# Mutating a minibinder against the thioredoxin domain of TMX3

The target is the thioredoxin domain of mouse protein disulfide-isomerase TMX3.

Target sequence: FVEDLNESFKDNRKDDIWLVDFYAPWCGHCKKLEPIWNEVGLEMKSIGSPVKVGKMDATSYSSIASEFGVRGYPTIKLLKGDLAYNYRGPRTKDDIIEFAHR

Starting binder: SLERRFERILRKFERLVDAEGHDDKKLEDVLDKLGDLIEDFKEAGELDEDLEDAVFDVFEVFAPLVKKYPKNKDRIADIHDRLMDVVEELRQ

The predicted pose of the binder on its target:
Amino acid sequence: FVEDLNESFKDNRKDDIWLVDFYAPWCGHCKKLEPIWNEVGLEMKSIGSPVKVGKMDATSYSSIASEFGVRGYPTIKLLKGDLAYNYRGPRTKDDIIEFAHR
Amino acid sequence: SLERRFERILRKFERLVDAEGHDDKKLEDVLDKLGDLIEDFKEAGELDEDLEDAVFDVFEVFAPLVKKYPKNKDRIADIHDRLMDVVEELRQ
């Protein structure tokens, strides 16, 4: 329900709306987010949302993460075409899903 | 200034990453200094655009530091989380 994103994401995402967790594997806050992010992915599919849910190891794909303005971890972004929106709210399933549909 | 202190920390980390060998003691000393700087940053409670850029430049060096110094991964992760907490509190 959550796609593992790689270097092809830049080319393959073009017309989709993406909700992405940019993380570092060693980051403590990132590890705490992971189970919540899995719940987000499950519920987004369950409700039939058009928003795709992904995660990217920004330390392995740092050039791509940098192009999206990712400088710290975790960074949650909603990507709509050329627009990117940073999520800065509570890291709960319900709040993240609400953000994704604004 | 806090900005100059973060810039100095960054240069020390960059030298550790770029060096041909390892210097675990120097890395630990620089992490100690960054720990102290984070507490001063939290106490100052101010974040302007220049300071934010300096802080995020330091964030960008953590991934190569972890790669080169895997034994220090947990400490680098703790320092990262502490610094990120201050940044997020001030950006509200």

All structures and binding effects described here are predicted by computation, and none is measured.

## Mutant 1: Lys73Glu, Asp81Glu, Glu88Ala

In the starting binder, Lys73 rests against target Trp26, Asp81 hydrogen-bonds to the backbone of target Gly28 and touches His29, and Glu88 forms a salt bridge with target Arg91. Mutating all three is predicted to diminish binding sharply, leaving the starting design as the incumbent. No reliable binding arrangement emerges, and the mutations' individual effects cannot be separated.

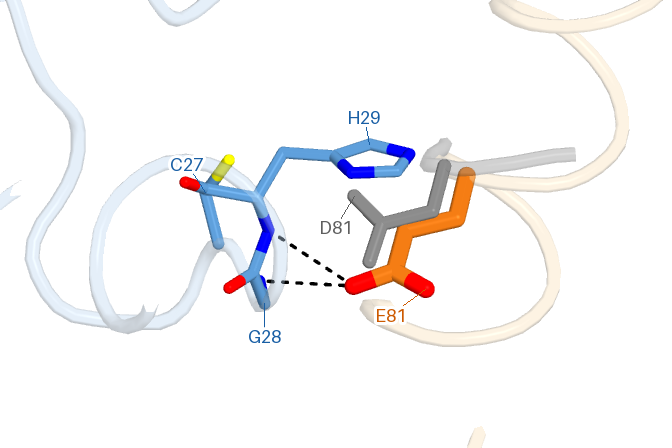
Binder Asp81Glu beside target Cys27, Gly28 and His29, with the old side chain gray, the new one orange and target residues blue. Each close-up shows one of several predicted models, with close polar atoms joined by dashes; the text goes by what most predictions agree on, which may be fewer bonds.

## Mutant 2: His80Trp

Binder His80, on helix 4, nestles among target Trp26, Cys27 and Tyr73. With tryptophan there, the modelled interaction gets much weaker. The binder cannot be placed with confidence, perhaps because the double ring is too large for this niche.

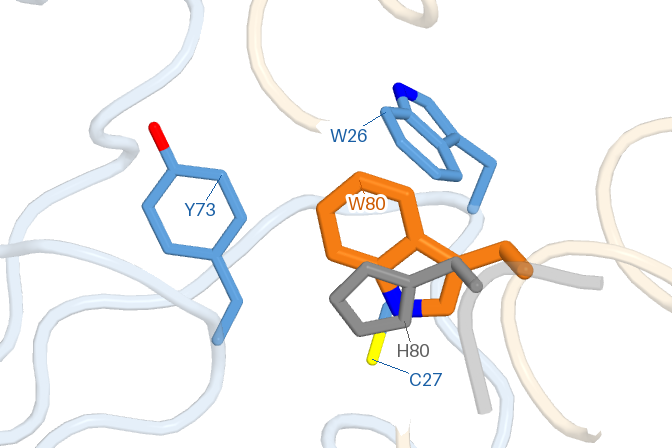
Binder His80Trp among target Trp26, Cys27 and Tyr73.

## Mutant 3: Leu34Ala, Phe62Leu

Binder Leu34, on helix 2, makes no lasting target contact, while Phe62, on helix 3, touches target Trp26. The pair of mutations is expected to help, and this mutant becomes the incumbent. Leu62 still meets Trp26, and binder Phe59 now reaches target Gly72. Smaller side chains may let helix 3 settle differently, though neither mutation can be credited alone.

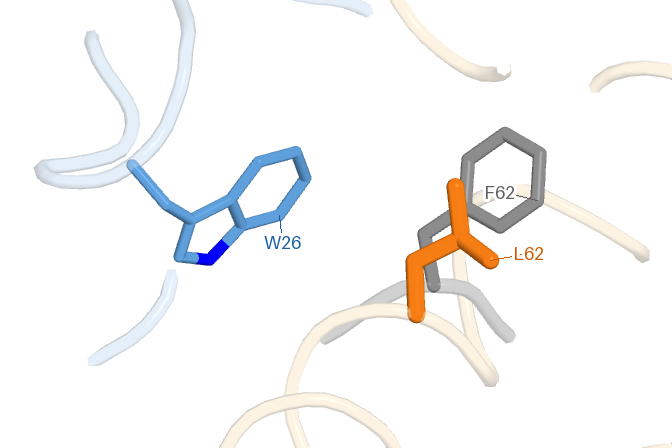
Binder Phe62Leu beside target Trp26.

## Mutant 4: Glu3Ala

Binder Glu3 lies on helix 1, with no persistent partner on the target. Alanine is predicted to diminish binding. It finds no partner either, and binder Phe59 loses target Gly72. Direct contacts do not explain this effect.

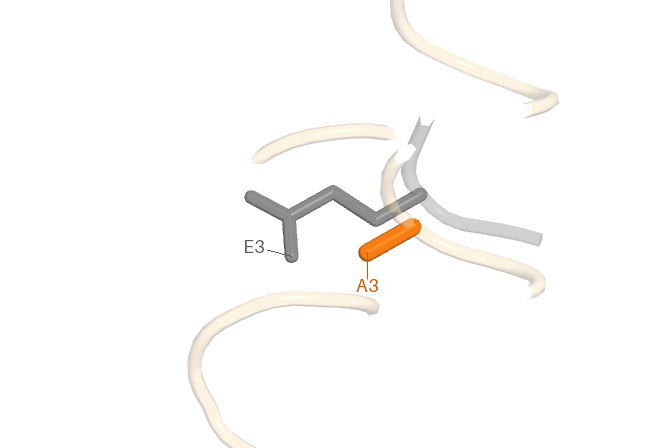
Binder Glu3Ala, with no target residue near enough to draw.

## Mutant 5: Phe59Asp, His80Lys, Asp81Lys

The incumbent's Phe59 covers target Gly72, and its Asp81 engages target Gly28 and His29. Its His80 fills the niche and hydrogen-bonds to the backbone of target Tyr73. The mutations are expected to hurt badly, and no dependable complex is predicted. Burying new charges while reversing an existing one is plausibly costly.

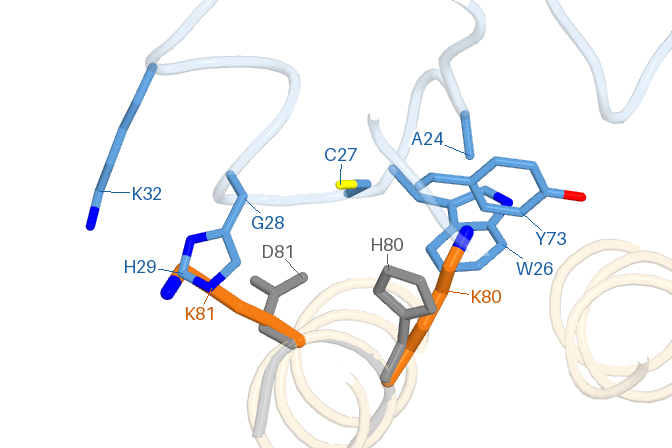
Binder His80Lys and Asp81Lys, overlaid on the incumbent's pose, near target Trp26, Gly28, His29 and Tyr73.

## Mutant 6: Asp53Tyr, Met84Val, Asp85Thr

Binder Asp53 pairs with target Arg71, Met84 lies against target Gly72, and Asp85 hydrogen-bonds to target His29. The modelled interaction becomes far weaker, and the binder's placement is uncertain. Removing an acid from beside Arg71 may contribute, as may putting β-branched residues, which suit helices poorly, into helix 4.

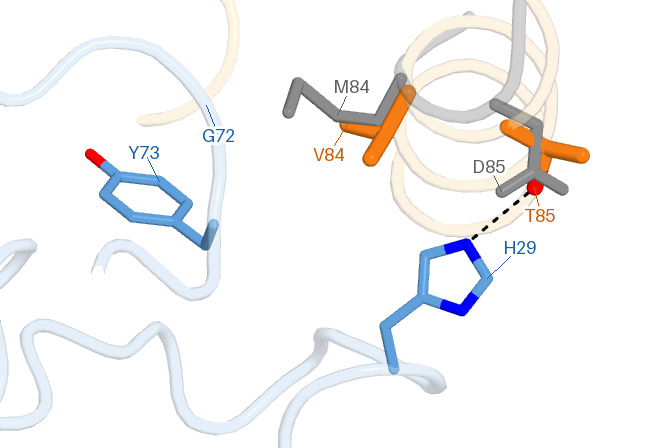
Binder Met84Val and Asp85Thr near target His29, Gly72 and Tyr73.

## Mutant 7: Asp57Tyr, Val66Tyr, His80Val

Binder Asp57 forms a salt bridge with target Arg71, while binder Val66 and His80 both touch target Trp26. Together the mutations are predicted to diminish binding greatly. No trustworthy pose results, so lost charge, added bulk and the missing histidine ring all remain possible causes.

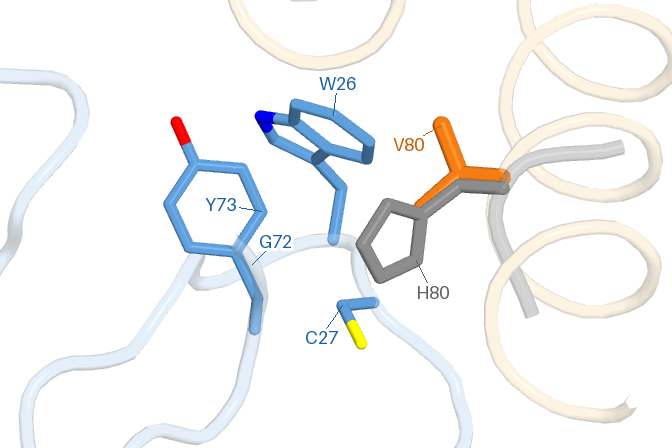
Binder His80Val near target Trp26, Cys27, Gly72 and Tyr73.

## Mutant 8: Phe56Glu, Glu88Gln

Binder Phe56 leans on target Arg71, and binder Glu88 pairs with target Arg91. This combination is expected to hurt severely. Glu56 gains a salt bridge to Arg71, but binder Asp53 loses its own, Gln88 only grazes target Arg91, and binder Leu62 leaves target Trp26. The added acid may simply compete with an existing one while a useful ion pair elsewhere disappears.

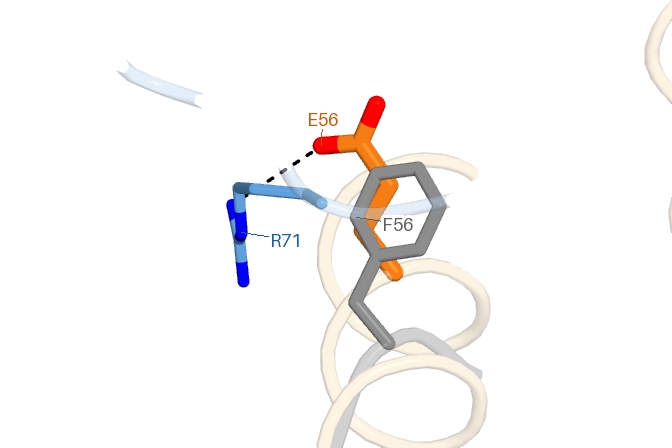
Binder Phe56Glu beside target Arg71.

## Mutant 9: Phe59Asn, Asp81Tyr

Binder Phe59 contacts target Gly72, and binder Asp81 accepts a hydrogen bond from the backbone of target Gly28. Replacing both makes the modelled interaction much weaker, with no well-defined complex. Asparagine offers less nonpolar surface, and tyrosine probably cannot reproduce aspartate's compact backbone contact.

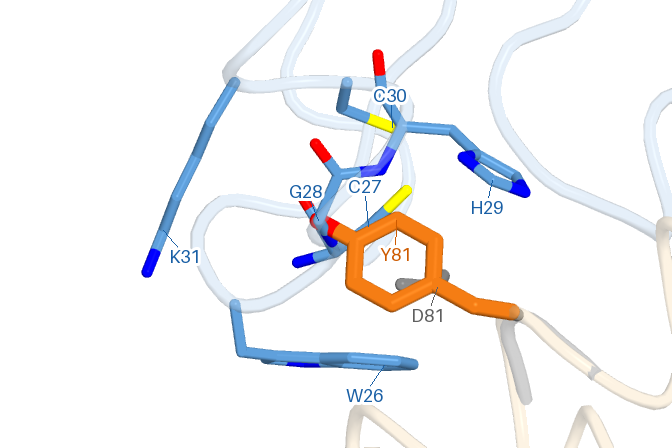
Binder Asp81Tyr, overlaid on the incumbent's pose, beside target residues Trp26 through Lys31.

## Mutant 10: His80Val

Here the only residue changed is binder His80, which contacts target Trp26, Cys27 and Tyr73. Valine is predicted to diminish binding steeply. Of those partners it keeps only Trp26. Binder Phe56 gains target Val70, but binder Asp57 and Glu60 lose their salt bridges to target Arg71, and Leu62 loses target Trp26. The histidine therefore seems to position the wider interface.

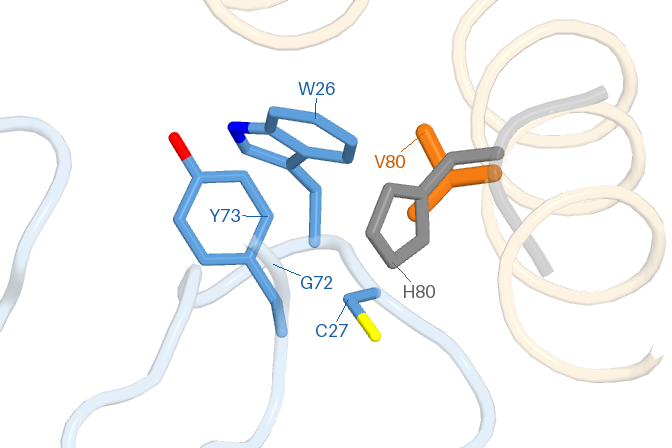
Binder His80Val among target Trp26, Cys27, Gly72 and Tyr73.

## Mutant 11: Asp81Leu, Met84Tyr

Binder Asp81 meets target Gly28 and His29, and one turn along, Met84 touches target Gly72. These mutations are expected to hurt greatly, and the docking becomes unreliable. Leucine's side chain cannot accept a hydrogen bond, and a rigid tyrosine ring may fit less readily than flexible methionine.

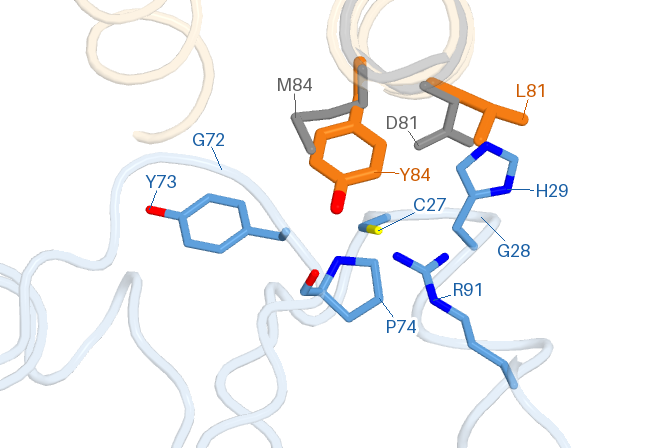
Binder Asp81Leu and Met84Tyr, overlaid on the incumbent's pose, near target Gly28, His29, Gly72 and Tyr73.

## Mutant 12: Phe56Leu, Pro64Ala

Binder Phe56 rests on target Arg71, whereas Pro64, also on helix 3, has no regular target contact. The modelled interaction gets weaker. Leu56 still touches Arg71, and new contacts include a hydrogen bond from binder Lys67 to the backbone of target Thr59. However, binder Ala63 leaves Thr59, and binder Leu62 and Lys73 leave target Trp26. Removing the proline may reshape the helix, although its effect is not isolated.

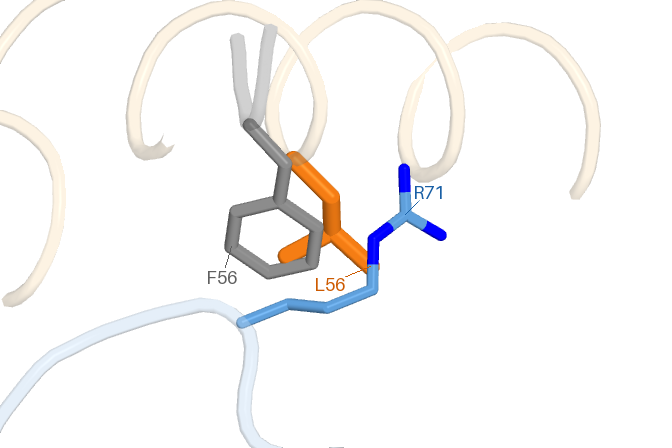
Binder Phe56Leu beside target Arg71.

## Mutant 13: Lys73Glu

Binder Lys73, on helix 4, lies against target Trp26. Reversing its charge is predicted to boost binding, and the mutation joins the incumbent. Glu73 keeps the Trp26 contact and adds a salt bridge to target Lys31, plausibly turning repulsion into attraction. This suggests that the trouble in mutant 1 comes from its other mutations.

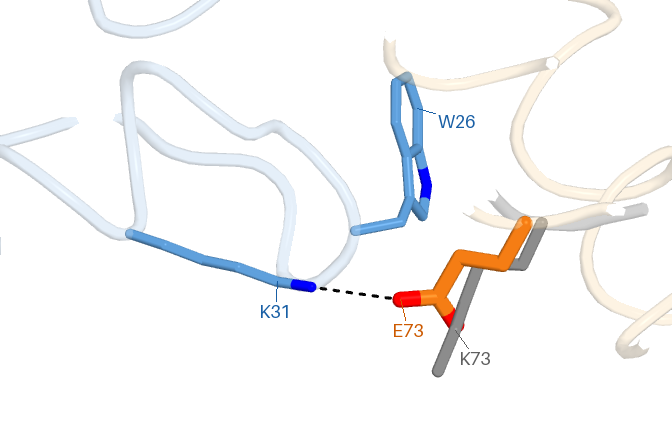
Binder Lys73Glu near target Trp26 and Lys31.

## Mutant 14: Glu73Tyr

Binder Glu73 now touches target Trp26 and pairs with target Lys31. With tyrosine, the modelled interaction gets far weaker. Yet the new side chain touches both residues and hydrogen-bonds to Lys31 and to the backbone of target Pro25. These contacts apparently cannot offset the lost charge or the added bulk.

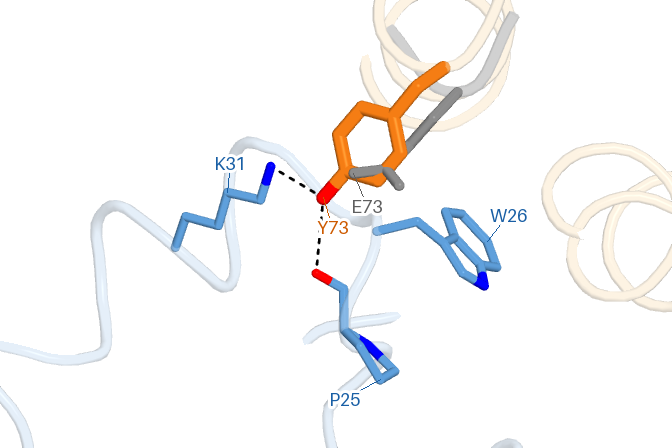
Binder Glu73Tyr near target Pro25, Trp26 and Lys31.

## Mutant 15: Leu62Ile, His80Leu

Binder Leu62 and His80 both contact target Trp26, and the histidine also meets target Cys27 and Tyr73. The double mutation is expected to hurt heavily, and no convincing bound arrangement appears. Leucine lacks histidine's flat, hydrogen-bonding ring, a likely cause, though Ile62 may contribute.

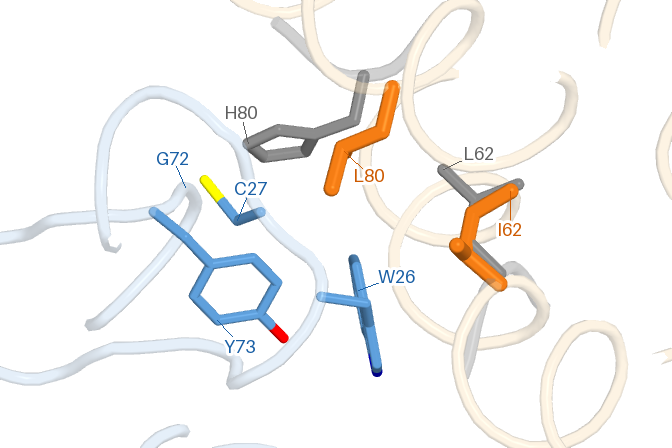
Binder Leu62Ile and His80Leu near target Trp26, Cys27, Gly72 and Tyr73.

## Mutant 16: Ala63Pro

Binder Ala63 sits against target Thr59. Proline here is predicted to diminish binding drastically. It keeps Thr59 and reaches target Trp26 and Tyr73, but binder Glu73 loses its salt bridge to target Lys31, and binder Asp81 loses a hydrogen bond to the backbone of target His29. A proline directly before binder Pro64 may distort helix 3.

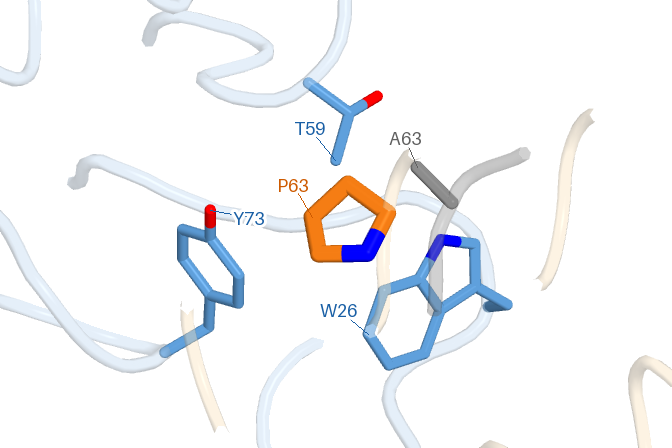
Binder Ala63Pro among target Trp26, Thr59 and Tyr73.

## Mutant 17: Glu14Gln, Asp53Glu, Phe56Gly

Binder Glu14, on helix 1, has no stable target contact, while Asp53 pairs with target Arg71 and Phe56 leans on it. The modelled interaction gets stronger, and all three mutations enter the incumbent.

Glu53 keeps the salt bridge, the Gly56 backbone hydrogen-bonds to Arg71, and binder Phe59 now touches that arginine too. Removing the ring may let Arg71 approach the helix, though no mutation is tested alone. The gain comes despite lost contacts, including binder Leu62 with target Trp26 and the salt bridge from binder Glu73 to target Lys31.

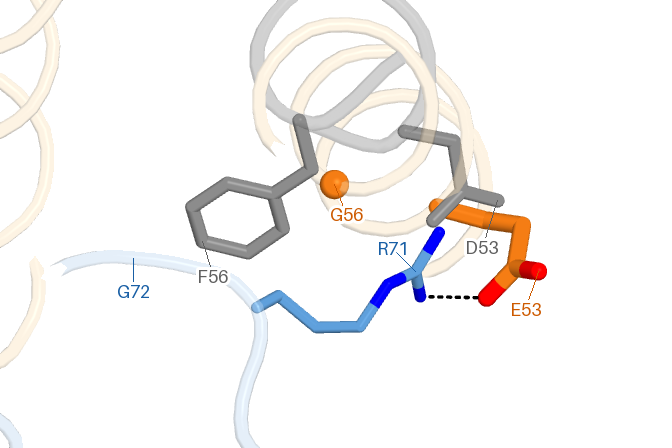
Binder Asp53Glu and Phe56Gly near target Arg71 and Gly72.

## Mutant 18: Ala63Tyr, Met84Thr, Asp85Thr

Binder Ala63 touches target Thr59, Met84 spans target Gly72 and Tyr73, and Asp85 hydrogen-bonds to target His29. This set is expected to hurt severely, so the incumbent stands. No secure pose is found. Tyrosine may crowd the interface, and the threonines may strain helix 4 or forfeit its contacts.

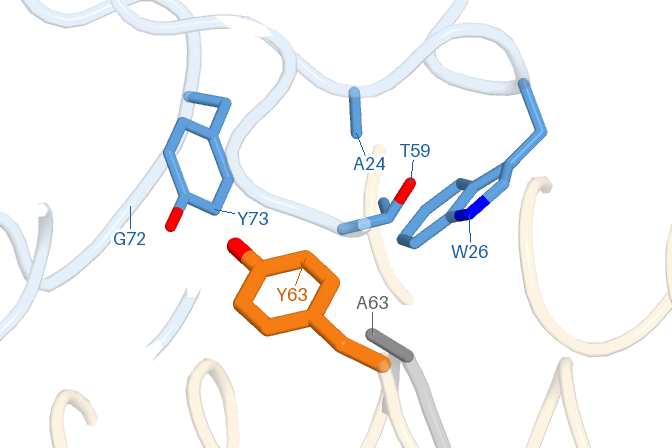
Binder Ala63Tyr near target Trp26, Thr59 and Tyr73.

## What the predictions favor

The best design is mutant 17, which carries Glu14Gln, Leu34Ala, Asp53Glu, Phe56Gly, Phe62Leu and Lys73Glu. Its interface is confidently modelled, and its predicted binding is far stronger than the starting design's.

Final binder: SLERRFERILRKFQRLVDAEGHDDKKLEDVLDKAGDLIEDFKEAGELDEDLEEAVGDVFEVLAPLVKKYPKNEDRIADIHDRLMDVVEELRQ

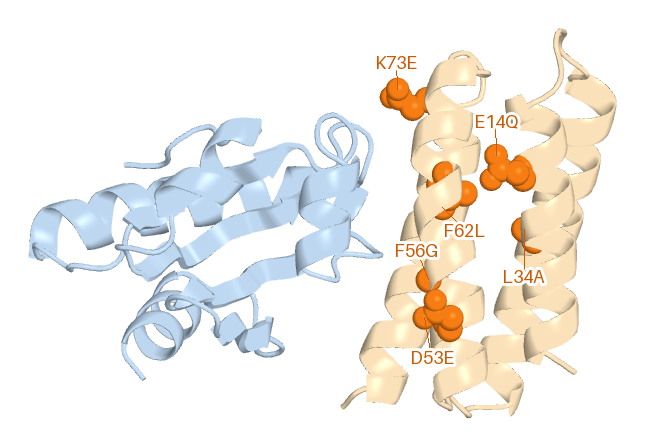
The final complex, with the target pale blue, the binder pale orange and side chains that differ from the start as orange spheres.

The predictions favor a binder whose helices 3 and 4 meet the target's loops with nonpolar packing and well-placed acids. Histidine at binder position 80 is the clearest preference, since both larger tryptophan and smaller valine are expected to hurt greatly. Binder Val66 and Ala77 supply compact nonpolar contacts to target Trp26, while binder Phe59 and Met84 cover target Gly72 and its neighbors.

Acids at binder positions 53, 57 and 60 surround target Arg71, with glycine at 56 apparently leaving it room. At binder position 73, glutamate is preferred to lysine or tyrosine, although its salt bridge does not persist in the final model. Binder Asp81 and Asp85 engage target Gly28 and His29, and binder Glu88 pairs with target Arg91, but the evidence for keeping these acids comes only from combined mutations.

The models argue against proline at binder position 63 and, less directly, against bulky residues at 81 or β-branched ones at 84 and 85. They also caution against enlarging a side chain merely to touch more of the target.